Client: The target is UPF0251 protein GX018_06015 from Bacteroidota, possibly just one domain of it: MSRPKQNRKMAHPPLMQGFKPFGIPRKLLQSVTLLFEEYEAMRLLDYKGMTQEQAAVVMNVSRPTLTRIYEKARQTIAQAMVEGKMINIEGGNVQFDKEWFRCRRCFRLIGGLENHHRCDNCDFPDSDELIPVQTDQK

The starting design is a nanobody of 115 residues: QVQLQESGGGLVQAGGSLRLSCAVSGIRISISSMYWYRQAPGKQRELVAIILSDGNTNYADSAKGRFTISRDNTKNTVYLQMDNLKPEDTAVYYCNALRDGRNYWGQGTQVTVSS

Predicted starting complex, target first:
Amino acid sequence: MSRPKQNRKMAHPPLMQGFKPFGIPRKLLQSVTLLFEEYEAMRLLDYKGMTQEQAAVVMNVSRPTLTRIYEKARQTIAQAMVEGKMINIEGGNVQFDKEWFRCRRCFRLIGGLENHHRCDNCDFPDSDELIPVQTDQK
Amino acid sequence: QVQLQESGGGLVQAGGSLRLSCAVSGIRISISSMYWYRQAPGKQRELVAIILSDGNTNYADSAKGRFTISRDNTKNTVYLQMDNLKPEDTAVYYCNALRDGRNYWGQGTQVTVSS
């Protein structure tokens, strides 16, 4: 029997939405997409130094699934570096620890609406300026 | 020098419970990722449970629902509560710490579950 679908875990989105190369004419700039789970796999393995077994448990995936995600992440980043492309970090099949929002005025990352009482660079308490960080989870 | 010392192992009948402890010195567990592993005779060491530096916990499928990892930062000690033990849980249990990309291991404590 195949393993049931499970939410891939990621505590919070990255601080930034992506990376842009400089020294490339804007009209020629193309992009690649790095999914949230691909970013998370790289963060756990390459930045935190976890083994693949440890990272797979943290992300709530099988170790073979983690390996595929990680290999894709590395290939995508390498493509961006070699071809001079922008990296957009977005989408993917992950579950965050809470609802996360980005303020469209100041670009701050805010976890849960209860934590966004006042922004130093924006003066609105309502949710019209807060854009949900979207995943491919429905 | 980093040292991890496990305790609390022993012989227990199936269905019983044990609580393992891992006393840590040389690093602070509050800023480290902490792990429990186990190794049954003739088998490879396998991950059982994780407690991350922020307190979030994760479990291998074999441990979900029966085992609970916890910690006491003031005593610099990590725990593994094991409930509803089965003979298949018989193994040497190891405490493991990840700090700054390095893994540190304890000597292990024997858990034996009889039917």

How does it sit on the target?

Consultant: It has no position that can be trusted. Every structure and outcome here comes from computation, not measurement. Residues are numbered sequentially along each chain, without an antibody numbering scheme.

Client: Can N103H, in the binder's CDR3, be expected to help engage the target?

Consultant: No, it is predicted to be detrimental. Neither version docks convincingly, so no contacts explain the decline. We keep the starting sequence as the working design.

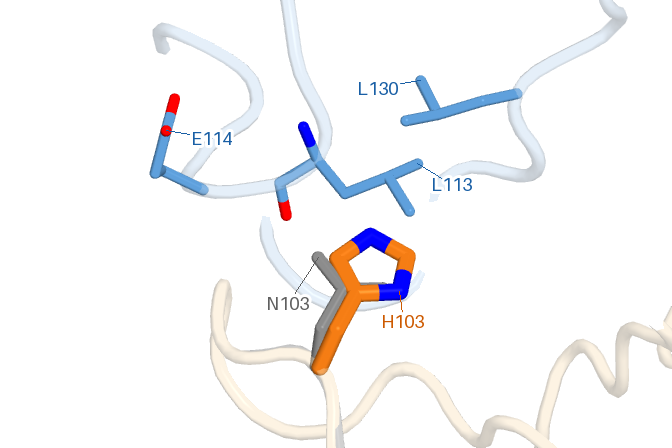
N103H near target L113, E114 and L130, with the old binder laid onto the new pose; close-ups show old side chains gray, new ones orange and target residues blue. Each close-up shows one of several predicted models, with close polar atoms joined by dashes; some don't hold up in repeat predictions, and the text doesn't count them.

Client: Do I50F in CDR2 and G101R in CDR3 together weaken predicted binding?

Consultant: Yes, they do. Both add bulk, and arginine adds positive charge, but the placement remains too uncertain to say why the candidate suffers. Neither is kept.

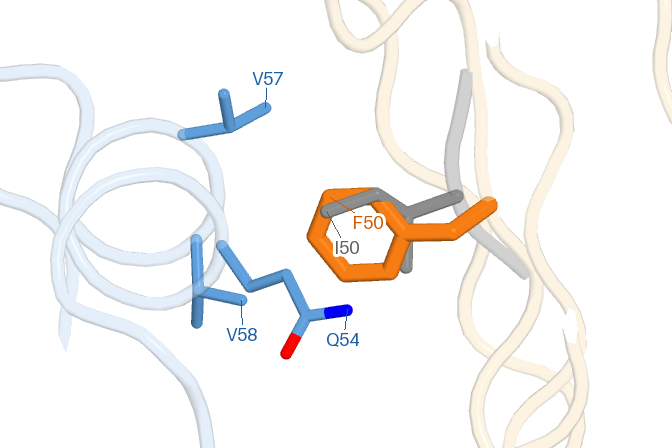
I50F with target Q54, V57 and V58.

Client: Would G101K alone leave binding unaffected?

Consultant: No, predicted binding rises sharply, and a credible pose emerges. Glycine has no side chain, whereas K101 hydrogen-bonds to the backbone of target D46 and rests against target Y47. Lysine probably suits this spot because its charged tip can donate a hydrogen bond while its hydrocarbon stem lies along a neighbor. Length and charge are no guarantee, given the candidate with arginine and I50F. This becomes the working design.

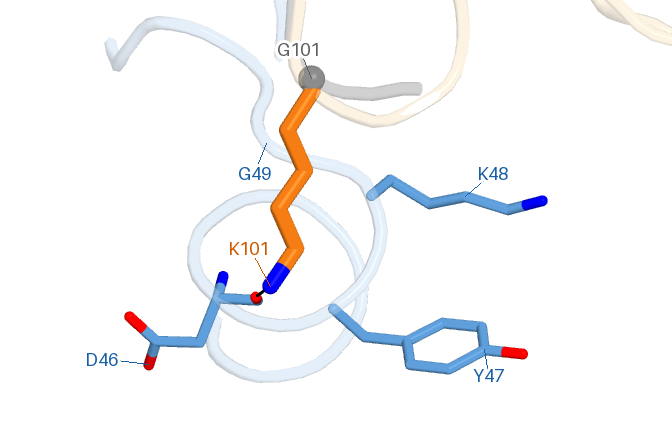
G101K with target D46, Y47, K48 and G49.

Client: Are Y35Q in CDR1 and L98T in CDR3 beneficial?

Consultant: No, they are predicted to be very detrimental. Binder Q35 still lies against target Q54, as the tyrosine does. Binder 98 trades leucine's packing on target M50 for a threonine hydrogen bond to Q54, and K101 gains contact with target G49. The new bond apparently cannot repay the lost nonpolar surface, though the two substitutions cannot be judged separately. We keep neither.

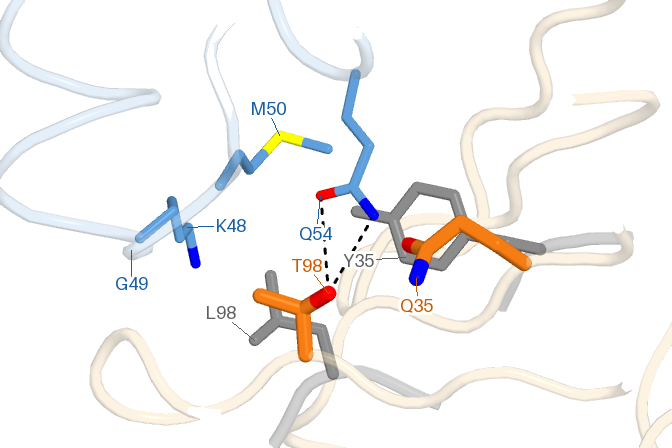
L98T and Y35Q with target K48, G49, M50 and Q54.

Client: Does Y35W, paired with Y59A in CDR2, weaken binding?

Consultant: Yes, the predictions say so. Tryptophan reaches target M50 as well as Q54, while binder 59 only grazes target V57 either way. Binder N58 gains a hydrogen bond to the V57 backbone, and binder K64 one to target N60. However, binder I50 loses its packing on Q54, and N58 its packing on target V58. The larger ring may be shifting its neighbors out of a snug fit. The working design stands.

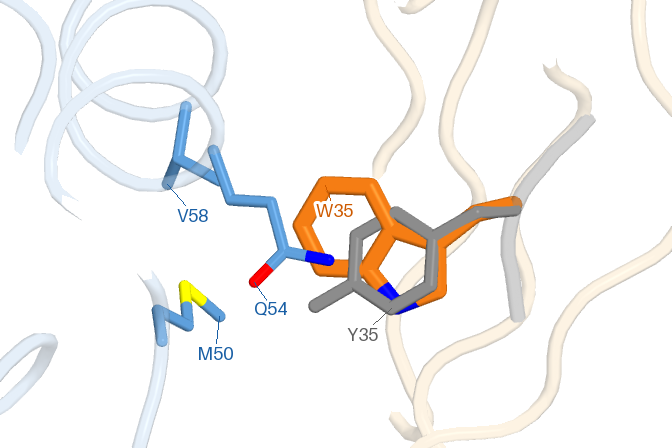
Y35W with target M50, Q54 and V58.

Client: Is it true that Y35R with L98E would leave binding unaffected?

Consultant: No, predicted binding drops steeply, and the pose becomes unreliable. Charges replace the side chains that lie against target Q54 and M50. Burying a charge means stripping away its water, a plausible cost here. Both are discarded.

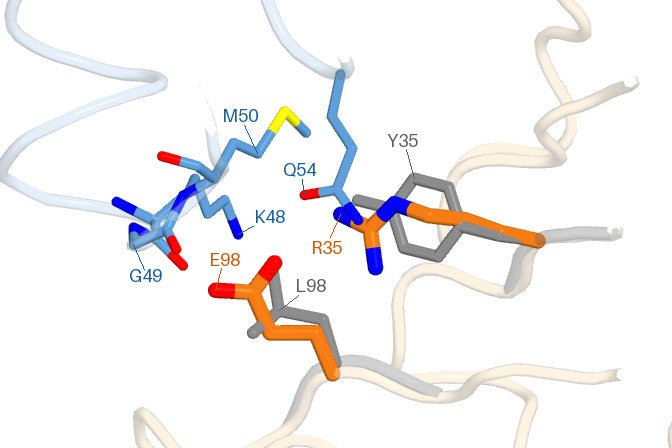
L98E and Y35R laid onto the earlier design's pose, with target K48, G49, M50 and Q54.

Client: Can L52V, in CDR2, be regarded as beneficial?

Consultant: No, it is strongly detrimental in the predictions. Leucine sits firmly on target V58, while valine, one carbon shorter, only brushes V58 and M50. Binder N58 also gives up its V58 packing and gains a hydrogen bond to the target's V57 backbone. With only one substitution involved, the inference is fairly direct: this position needs reach as well as hydrophobicity. L52 stays.

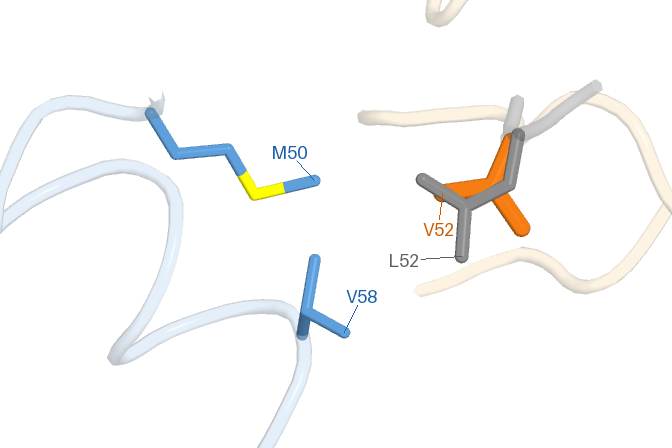
L52V with target M50 and V58.

Client: Do I50W and Y59E weaken binding?

Consultant: Yes, computed binding falls a long way, and no dependable pose remains. In the working design, binder I50 nestles against target Q54 and V57, while Y59 hardly meets V57. Tryptophan may be too large for isoleucine's place, although the new charge could also contribute. Neither goes forward.

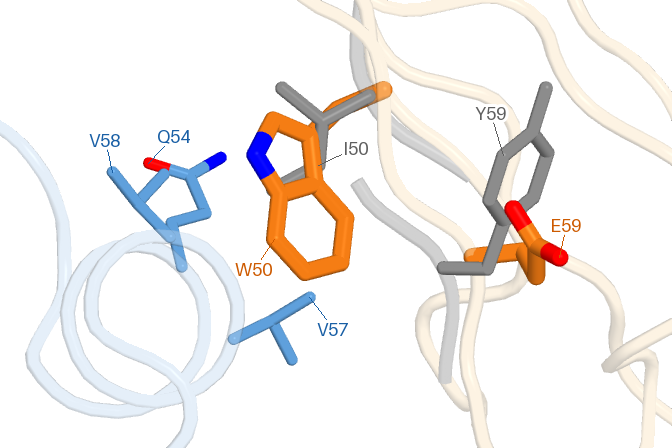
I50W and Y59E laid onto the earlier design's pose, with target Q54, V57 and V58.

Client: Would S33D in CDR1 and N58A in CDR2 leave binding unchanged?

Consultant: No, binding is expected to rise. Binder S33 only skims target M50, whereas aspartate forms a salt bridge with target K48. Binder A58 keeps asparagine's packing on target V57 but loses that on V58. The charge pairing is an appealing explanation, yet a methyl group also suits a valine neighbor, so the credit cannot be divided. Both enter the working design.

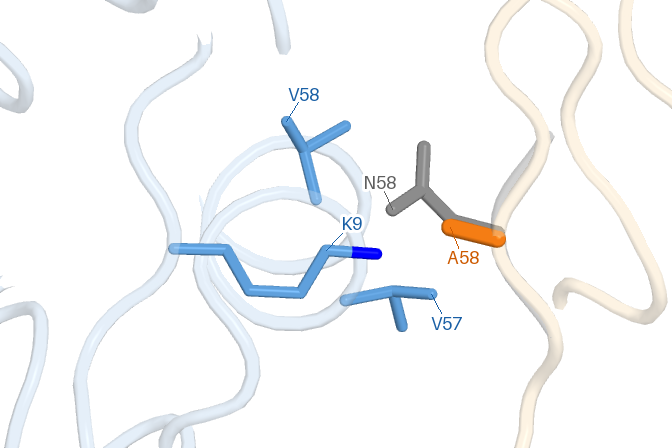
N58A with target K9, V57 and V58.

Client: Are Y35N and L52W good for engaging the target?

Consultant: No, they are predicted to do great harm, leaving the binder without a believable placement. Asparagine removes the ring that lies on target Q54, and tryptophan puts a much bulkier group where leucine meets target V58. A gap, crowding or both could be responsible. We retain Y35 and L52.

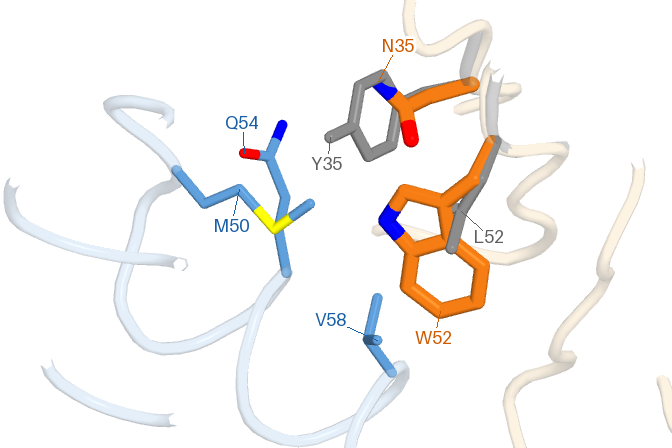
L52W and Y35N laid onto the earlier design's pose, with target M50, Q54 and V58.

Client: Does N56R, in CDR2, weaken binding?

Consultant: No, predicted binding looks about the same. Asparagine makes only glancing contact with target A11 and D97. Arginine settles against A11 but brings its positive charge near target R43, so packing and repulsion may cancel. The working design keeps N56.

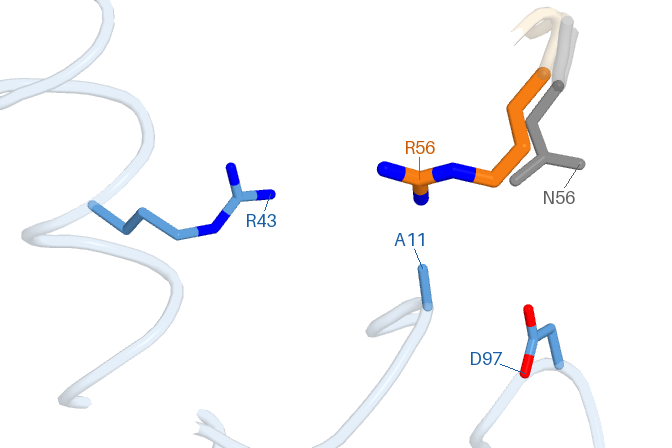
N56R with target A11, R43 and D97.

Client: Would N96L with N103H, both in CDR3, leave binding unaffected?

Consultant: No, modelled binding rises. Both asparagines scarcely reach target Q54. Leucine is no more engaged, but histidine hydrogen-bonds to Q54, and binder K101 gains contact with target G49. N103H alone is unfavorable in the starting design, so its value may depend on an established pose or on L96, whose own contacts explain little. Both join the working design.

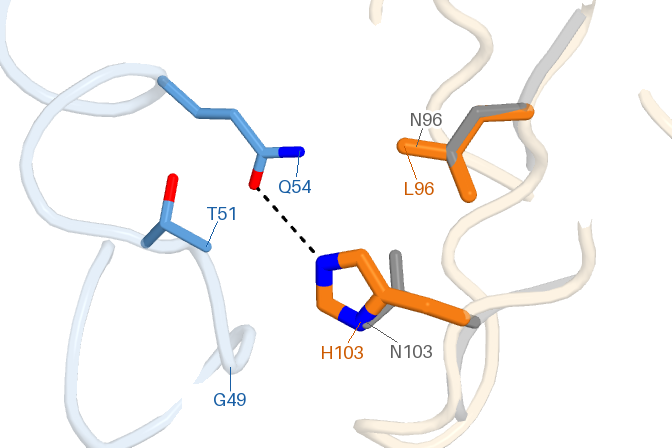
N103H and N96L with target G49, T51 and Q54.

Client: Can A58G be regarded as beneficial?

Consultant: No, the prediction is that it hurts. Without alanine's methyl group, binder 58 goes from packing on target V57 to only just meeting it, although the backbone of binder T57 gains a hydrogen bond to target K9. Even this small nonpolar contact seems to matter, and glycine may also loosen the backbone. A58 stays.

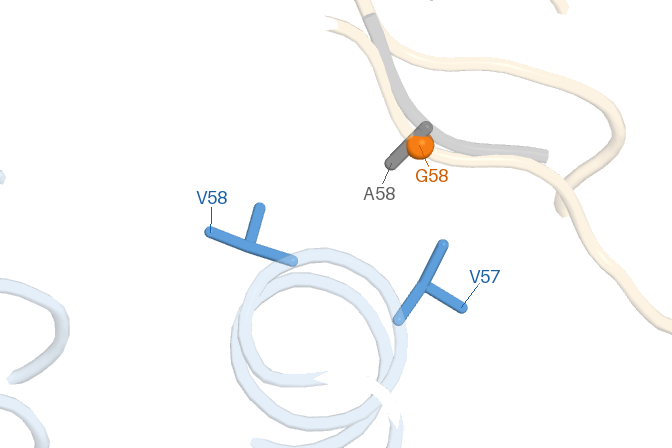
A58G with target V57 and V58.

Client: Do D33N and L98K weaken binding?

Consultant: Yes, severely, according to the predictions. Neutral N33 loses the salt bridge with target K48 and only brushes target M50. Binder K98 keeps leucine's contact with target G49 and hydrogen-bonds to its backbone, but abandons M50. Elsewhere, binder I50 and L52 come away from target V58, and K101 loses its bond to the target's D46 backbone, while binder K64 gains one to target N60. The disruption seems to spread across the interface, though neither substitution can be singled out. Both are dropped.

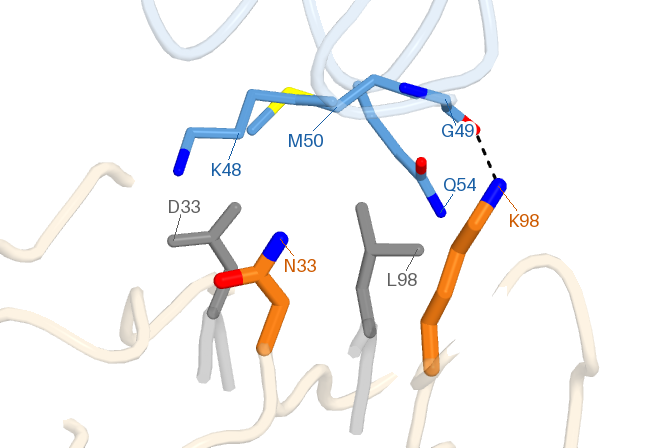
L98K and D33N with target K48, G49, M50 and Q54.

Client: Is it true that A58L with K101Y would leave binding unaffected?

Consultant: No, predicted binding drops heavily, and the pose can no longer be trusted. Leucine may overfill alanine's place against target V57. Tyrosine, rigid and uncharged, may be unable to reproduce lysine's bond to the target's D46 backbone and its fit along Y47 and G49. Either could account for the loss, and neither is kept.

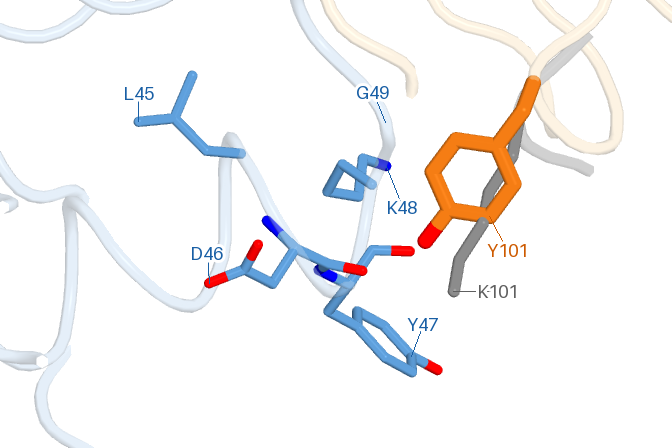
K101Y laid onto the earlier design's pose, with target L45, D46, Y47, K48 and G49.

Client: Which design comes out best overall?

Consultant: The one carrying S33D, N58A, N96L, G101K and N103H. It is predicted to bind far better than the start, with moderate confidence in its interface.

Its sequence is: QVQLQESGGGLVQAGGSLRLSCAVSGIRISISDMYWYRQAPGKQRELVAIILSDGNTAYADSAKGRFTISRDNTKNTVYLQMDNLKPEDTAVYYCLALRDKRHYWGQGTQVTVSS

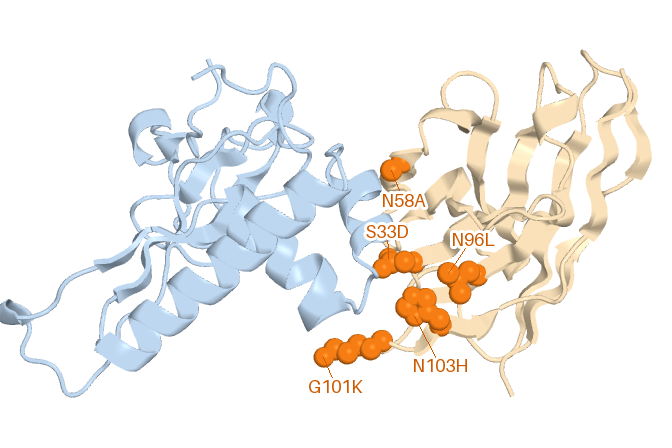
The whole final complex, with the target pale blue, the binder pale orange and side chains that differ from the start as orange spheres.

Client: What does this target want from a binder?

Consultant: The predictions favor covering the target from D46 to V58, two helical stretches and their connecting loop. At one end they favor lysine at binder 101, bonding to the D46 backbone and lying along Y47 and G49, which is the clearest single gain. An acidic side chain at binder 33 pairs with target K48.

Target Q54 is the hub: binder H103 and framework Y37 hydrogen-bond to it, and Y35 lies against it. Nonpolar side chains of matching size do the rest. Binder L98 covers target G49 and M50, I50 spans Q54, V57 and V58, L52 reaches V58, and A58 meets V57. Framework L47 rests on target E53, Q54 and V57, though neither it nor Y37 is varied here.

The predictions argue most directly against shortening binder L52 or stripping A58 to glycine. Paired substitutions also suggest avoiding extra bulk at binder 50, 52 and 58, polar or charged residues at 98, and replacements for Y35 or K101. A new hydrogen bond appears to be a poor trade when it costs nonpolar packing.